Designing a nanobody against a Streptomyces acyl carrier protein

The target is the polyketide-8 synthase acyl carrier protein from an unclassified Streptomyces.

Target sequence: MTAIKADDKQQIKEIICDILELEEDEISETSRFVEEHDADSMRLIEILSSLELNLGVTIEQADLPRMVNLAGVYEVVAEAAR

Starting nanobody, numbered sequentially along the chain: QVQLQESGGGLVQPGGSLRLSCAASGDISSALLIGWYRQAPGHQRELVAVKILFKPPKYTESVKGRFTISRDNARKMVYLQMNSLKPEDTAVYYCNAILPLDDFSFDNVYMYWGQGTQVTVSS

Co-folded model of the target and the binder:
Amino acid sequence: MTAIKADDKQQIKEIICDILELEEDEISETSRFVEEHDADSMRLIEILSSLELNLGVTIEQADLPRMVNLAGVYEVVAEAAR
Amino acid sequence: QVQLQESGGGLVQPGGSLRLSCAASGDISSALLIGWYRQAPGHQRELVAVKILFKPPKYTESVKGRFTISRDNARKMVYLQMNSLKPEDTAVYYCNAILPLDDFSFDNVYMYWGQGTQVTVSS
Repeated sequence: MTAIKADDKQQIKEIICDILELEEDEISETSRFVEEHDADSMRLIEILSSLELNLGVTIEQADLPRMVNLAGVYEVVAEAAR
Repeated sequence: QVQLQESGGGLVQPGGSLRLSCAASGDISSALLIGWYRQAPGHQRELVAVKILFKPPKYTESVKGRFTISRDNARKMVYLQMNSLKPEDTAVYYCNAILPLDDFSFDNVYMYWGQGTQVTVSS
């Protein structure tokens, strides 16, 4: 079982959808932020800082390449929270 | 390549103020993010203050209204003004910047970190 809670998954999704200006039914766990949801550098940096501030985690540079979709973000945040 | 070096830490009484400085070895005017993190003994490093390019600064809840992040691009400096300091603010404070390498993906940015400066708030 992953360490990430359902409430945290929902909070992450809400943060990302807000920043990317998406409705929750417009994004899946595997849809890619840059290629499918028009994310740019500023949006991706906003996502990073919002996750760190709201969830109290620190995300390392080595983990950034995994944060290409919701599934990757869930994994990185769960690992950072341990 | 950019190097960051913090200064301005020290011992201060509760209610006091400190101004942390972060000197950059290169131009940081294009930085996508500048920030201050802190790490207290036995705790994970946490984001304290962040300024994203073209956005208002943001702060962790426990420091809102007391801390102010700012930058002076001409002097290549980042600052953290810390007022109304409390014992729970005791930590090593790190300056951070994220610069673009080229067109953005998470593979194409570089995070720069300072060495840290100790802030101790005790009666």

All structures and outcomes here are computer predictions, and none has been measured in a lab.

1. What happens when the nanobody takes L to A at position 32 in CDR1 and I to L at position 98 in CDR3? Prediction: the pair is harmless. L32 rests against the target's helical M42 and I45, which the smaller alanine only grazes. L98 keeps isoleucine's contact with target I45. The starting design remains the incumbent.

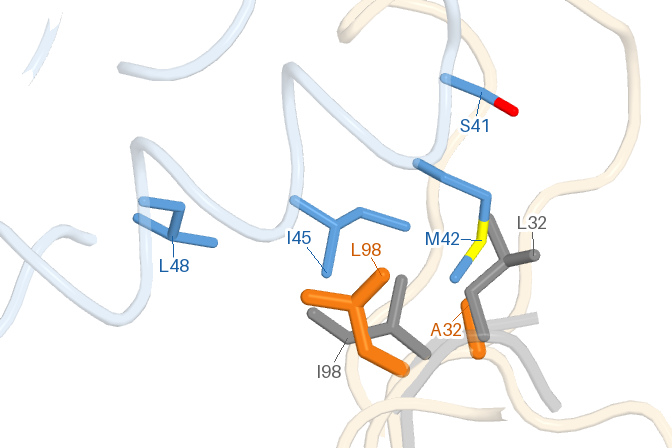
L to A at 32 and I to L at 98 near target M42 and I45, with old side chains gray, new ones orange and target residues blue. Throughout, dashed lines are the polar contacts of just the one model drawn; the text counts only contacts that most of the models share.

2. How do two CDR3 swaps fare, F to V at position 106 and Y to N at position 110? Prediction: binding is about the same, and the incumbent stays. F106 lies against the target's hydrophobic L44, L64 and M67, and valine no longer reaches M67. N110 hydrogen-bonds to target Q61, which tyrosine only brushes, so a gain may offset a loss.

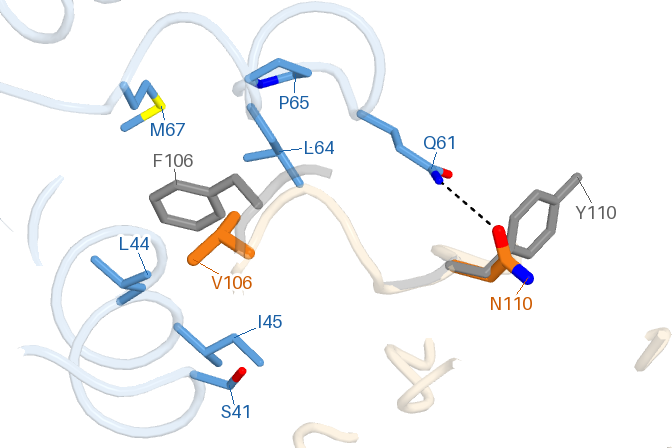
F to V at 106 and Y to N at 110, with target L44, Q61, L64 and M67.

3. What about I to V at position 34 in CDR1, with F to Y at position 104 in CDR3? Prediction: the swaps neither help nor hurt, and are dropped. Nanobody position 34 has no lasting target contact either way. F104 sits against target D40 and S41, its backbone hydrogen-bonding to S41, while tyrosine just skims target V34 and S41. The original contacts seem dispensable.

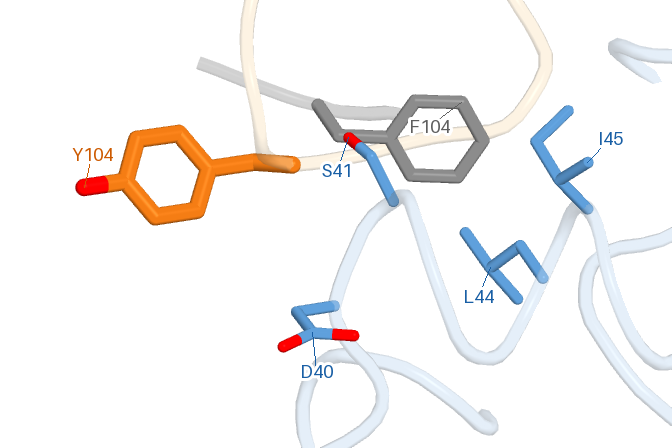
F to Y at 104, beside target D40 and S41.

4. Does binding change with K to Y at position 58 in CDR2 and S to F at position 105 in CDR3? Prediction: this design binds more weakly, so the incumbent holds. Y58 touches target L53, as lysine does. S105 grazes target L44, whereas phenylalanine settles against V34 in a target loop. These contacts do not explain the decline.

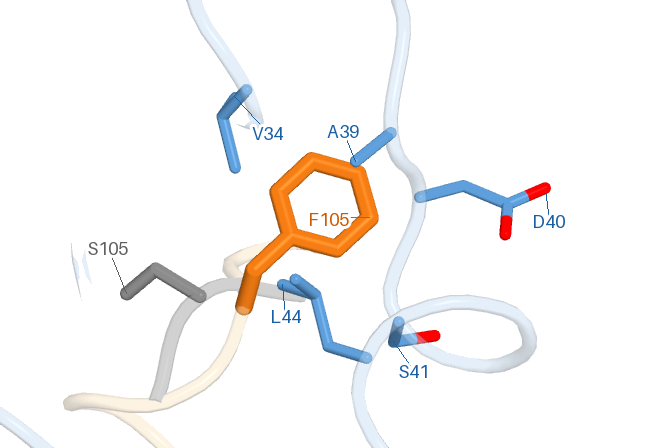
S to F at 105, with target V34 and L44.

5. What comes of F to L at position 104 and F to W at position 106? Prediction: binding is little changed, and neither swap is kept. L104 loses steady contact with the target, and W106 only brushes target L44, leaving L64 and M67. That so much CDR3 contact can go without a predicted cost suggests that other residues hold the complex together.

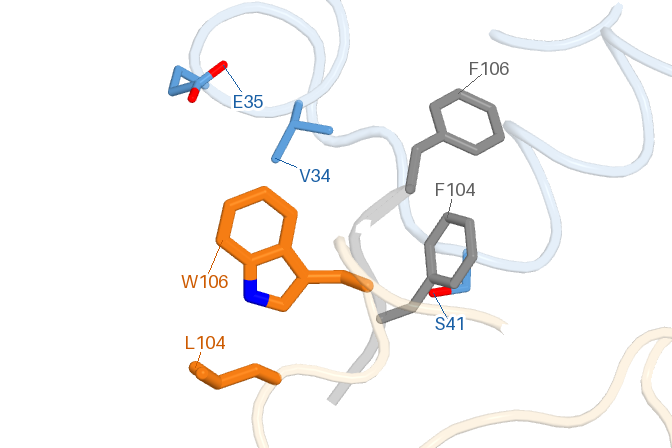
F to L at 104 and F to W at 106 near target V34, E35 and S41, with the old binder overlaid on the new pose.

6. How does CDR2 take I to Y at position 52 and L to Y at position 53? Prediction: both together are harmless, and the incumbent is unchanged. The nanobody's I52 lies on target I45 and E46. Tyrosine trades I45 for M42 and S49, and hydrogen-bonds to the serine. Y53 keeps leucine's contact with target M42. This stretch of helix appears to accommodate larger side chains without rewarding them.

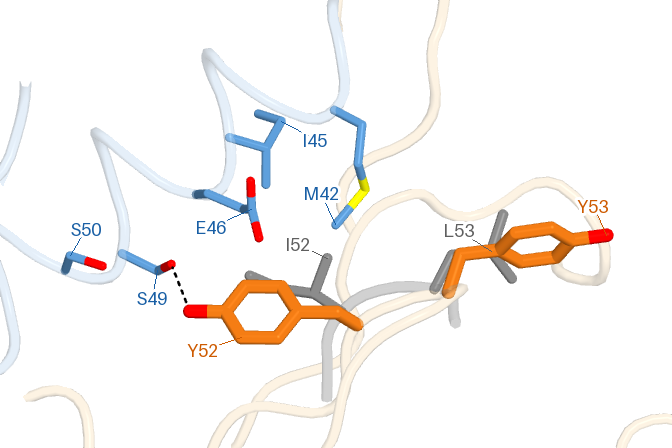
I to Y at 52 and L to Y at 53, with target M42, I45, E46 and S49.

7. What follows from L to E at position 53 and Y to F at position 59, both in CDR2? Prediction: binding stays level, and the swaps are set aside. Glutamate still touches target M42 despite its charge, so this spot may not need a hydrophobic residue. Nanobody position 59 only grazes target L53, with or without its hydroxyl.

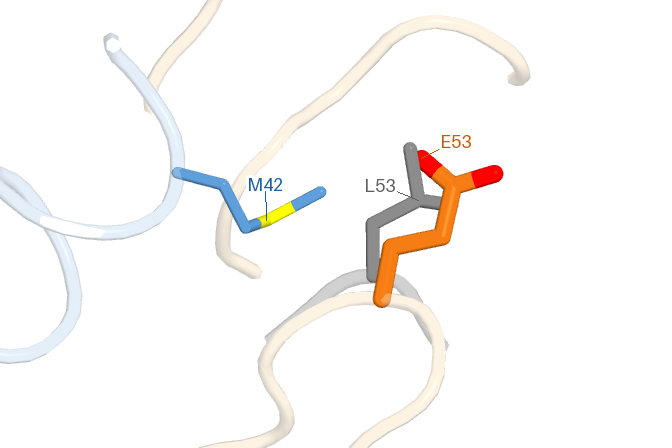
L to E at 53, beside target M42.

8. Does L to A at position 53 matter when paired with F to Y at position 104? Prediction: there is no real difference, and the incumbent stays. Even alanine reaches target M42. Y104 again gives up the backbone hydrogen bond to target S41, making only glancing contact with V34, S41 and L44.

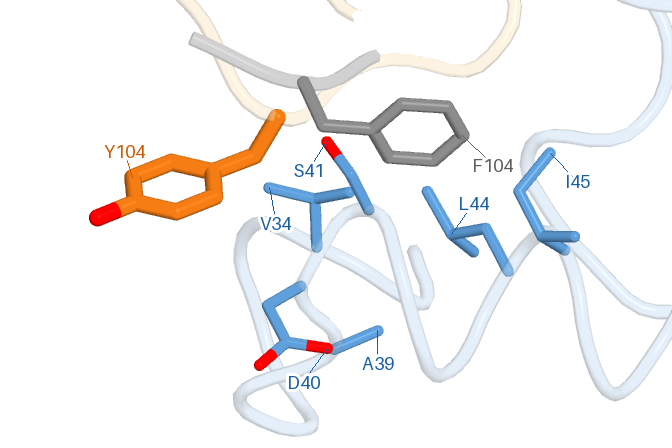
F to Y at 104, with target V34, S41 and L44.

9. What is the effect of L to R at position 33 in CDR1, with F to W at position 106? Prediction: the design binds more tightly, and it becomes the incumbent. R33 keeps leucine's contact with target I45, adding a hydrogen bond to S49 and a salt bridge to E52. Arginine suits this helix, since its long stem can cover a hydrophobic residue while its charged tip reaches polar ones. W106 retains target L44, L64 and M67 and hydrogen-bonds to the M67 backbone. Either swap could contribute.

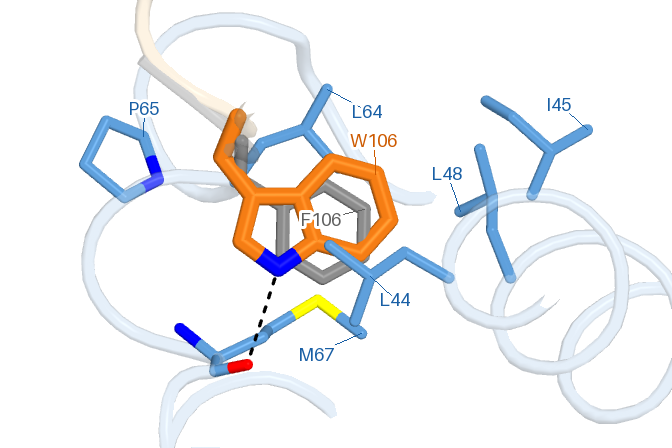
F to W at 106, among target L44, L64 and M67.

10. How do R to Q at position 33 and M to I at position 111 in CDR3 compare? Prediction: they diminish binding, and are discarded. Q33 still touches target I45, but, shorter and uncharged, loses the bonds to S49 and E52. I111 stays against target Q61 without the backbone hydrogen bond that M111 makes to it. Both losses are plausible causes.

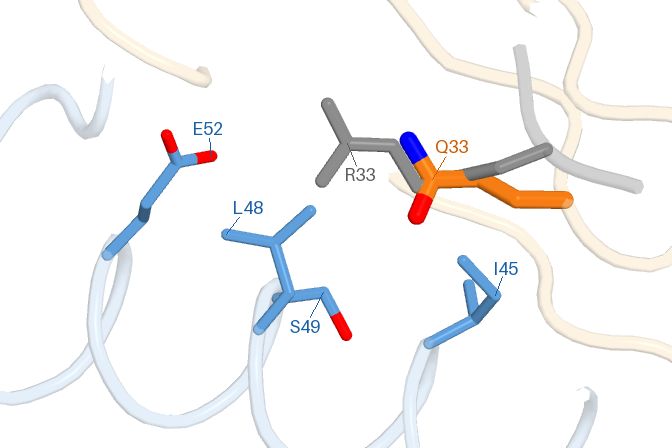
R to Q at 33, with target I45, S49 and E52.

11. What about R to N at position 33, with I to R at position 52? Prediction: this design binds far more weakly, and the incumbent stands. N33 keeps only the contact with target I45. R52 forms a salt bridge with target E46 but gives up isoleucine's snug fit against I45 and E46. The new charge pair apparently cannot make up for what the two positions lose.

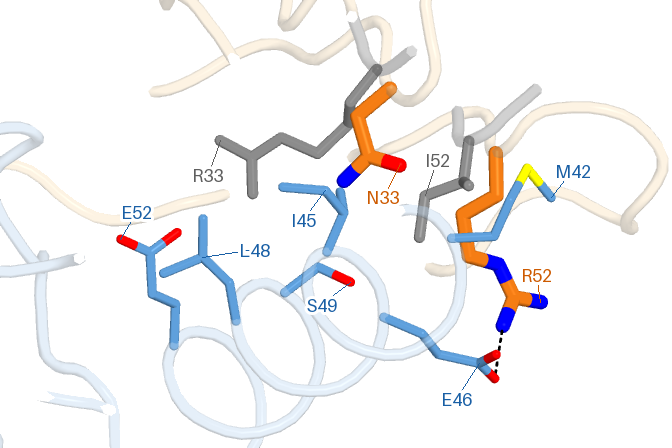
R to N at 33 and I to R at 52, with target I45, E46, S49 and E52.

12. Do Y to R at position 59 and D to N at position 107 in CDR3 have any effect? Prediction: they are harmless, and are not carried forward. Before and after, nanobody position 59 only skims target L53, and position 107 only skims target P65. Charge probably matters little at such marginal contacts.

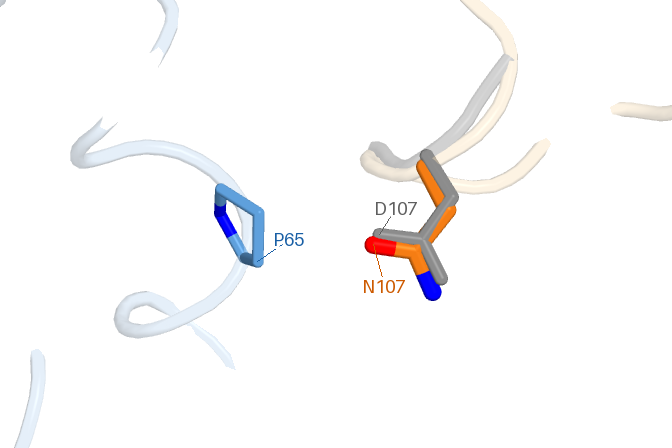
D to N at 107, beside target P65.

13. What happens with I to V at position 52 and M to N at position 111? Prediction: the swaps hurt binding, so the incumbent remains. The shorter V52 holds target I45 but loses E46. N111 hydrogen-bonds to target Q61, but methionine's backbone bond and close fit there are gone. The nanobody's W106 also slips off target M67. Thinner contact at several spots may explain the result.

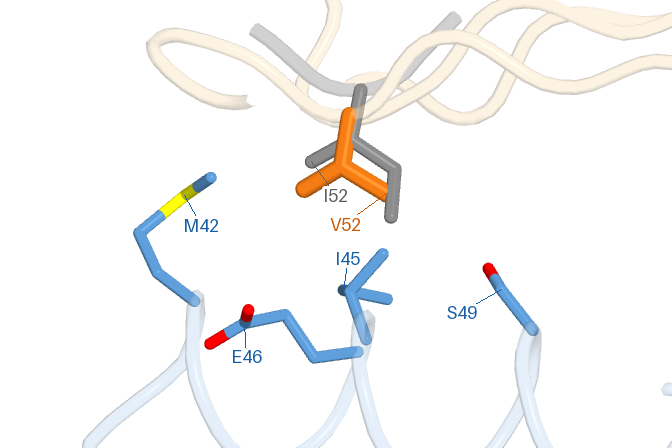
I to V at 52, with target I45 and E46.

14. How does CDR3 respond to W to M at position 106 and M to Y at position 111? Prediction: binding holds about steady, and the incumbent stays. M106 leaves target L44, L64 and M67 for V34, D40 and S41. Y111 preserves the backbone hydrogen bond and side-chain contact with target Q61, and also reaches L64. Tryptophan seems replaceable, at least alongside this tyrosine.

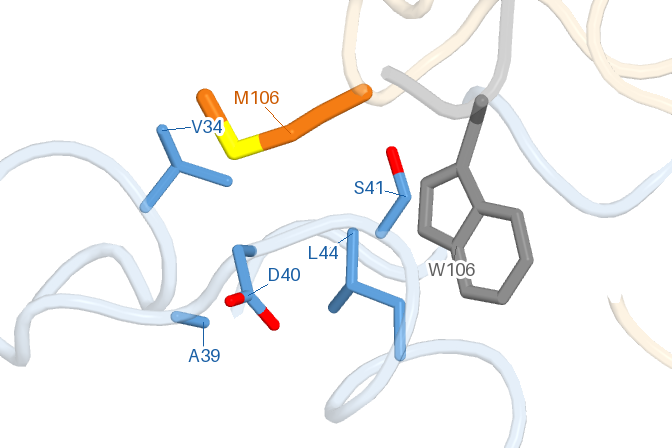
W to M at 106 near target V34, D40 and S41, with the old binder overlaid on the new pose.

15. What do L to V at position 32 and V to L at position 50 in CDR2 do? Prediction: they leave binding much as it is, and are dropped. V32 keeps target I45 and adds M42, while L50 turns a light touch on target S49 into a closer fit. These modest hydrophobic adjustments bring no computed advantage.

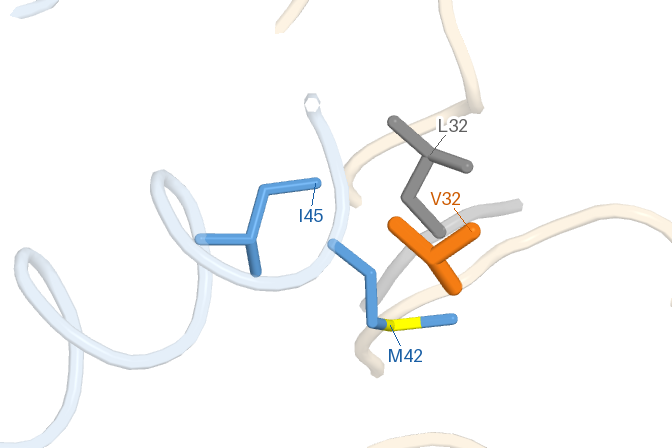
L to V at 32, with target M42 and I45.

16. What results from L to T at position 53 and P to A at position 100 in CDR3? Prediction: the pair boosts binding, and this design is the new incumbent. T53 merely brushes target M42, as the incumbent's leucine does. A100 grazes target S41, where proline has no steady contact. Nearby, the backbones of nanobody D102 and D103 gain hydrogen bonds to S41. Removing the rigid proline may let the loop settle against that serine, though neither swap is tested alone.

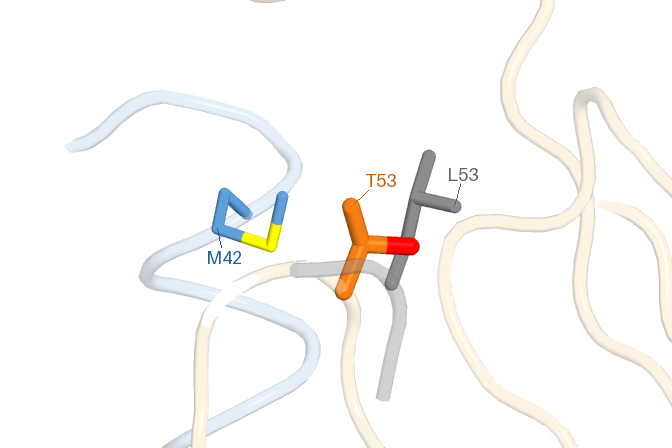
L to T at 53, beside target M42.

17. How do R to G at position 33 and I to V at position 98 fare? Prediction: they are harmful to binding, and the incumbent is kept. With no side chain, G33 loses arginine's contacts with target I45, S49 and E52. V98 still touches target I45, which makes the missing arginine the likelier cause.

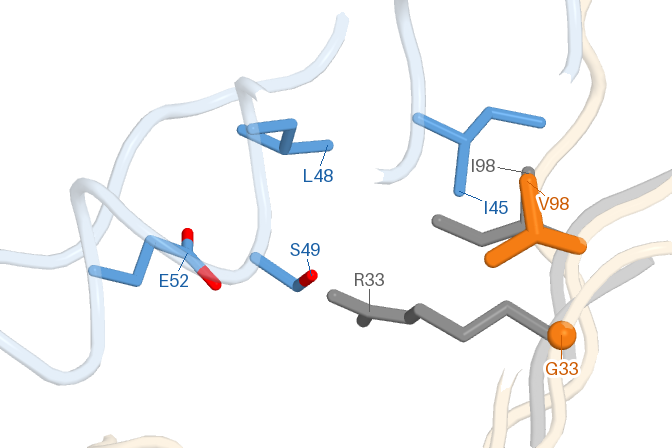
R to G at 33 and I to V at 98, with target I45, S49 and E52.

18. What about F to Q at position 104 and W to F at position 106? Prediction: binding is essentially unchanged, and the incumbent stays. Q104 keeps the hydrogen bond to target S41, which comes from the nanobody's backbone and needs no ring. F106 loses target P65 and tryptophan's hydrogen bonds to the L64 and M67 backbones, but still covers L44, L64 and M67 and adds L48. Those bonds look optional.

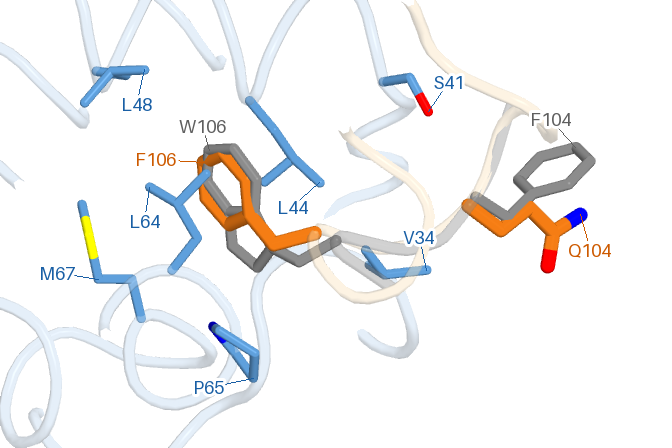
F to Q at 104 and W to F at 106, with target S41, L44, L48, L64 and M67.

The best overall is design 16, which carries L to R at position 33, L to T at position 53, P to A at position 100 and F to W at position 106. It is predicted to bind far more tightly than the starting nanobody, with a confidently modelled interface.

Final sequence: QVQLQESGGGLVQPGGSLRLSCAASGDISSALRIGWYRQAPGHQRELVAVKITFKPPKYTESVKGRFTISRDNARKMVYLQMNSLKPEDTAVYYCNAILALDDFSWDNVYMYWGQGTQVTVSS

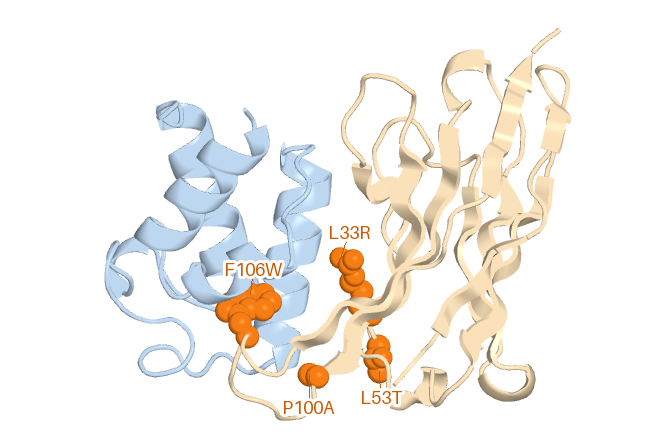
The final complex, with the target pale blue, the nanobody pale orange and the side chains that differ from the start as orange spheres.

What does this target want? The predictions favor hydrophobic cover for its I45, supplied by nanobody L32, R33, I52 and I98, together with polar partners along the same helix. Arginine at nanobody position 33 does both jobs, reaching target S49 and E52. Every design that removes it is predicted to bind more weakly, though each also carries another swap. Nanobody Y37 and L47 meet target E52 as well, K55 pairs with target E46, and the R45 backbone bonds to target T58, but none of these is varied.

In CDR3, the predictions favor backbone hydrogen bonds to target S41 from positions 102 to 104, seen with alanine at 100, and to target Q61 from positions 109 and 111. Methionine or tyrosine at 111 preserves its bond. Tryptophan or phenylalanine at 106 covers target L44, L64 and M67, although that position is forgiving, as are 53, 59 and 104. Isoleucine suits nanobody position 52, and tyrosine is tolerated there.

The swaps to avoid, all judged in pairs, are shorter, uncharged replacements for R33, arginine or valine at 52, isoleucine or asparagine at 111, and the combination of tyrosine at 58 with phenylalanine at 105.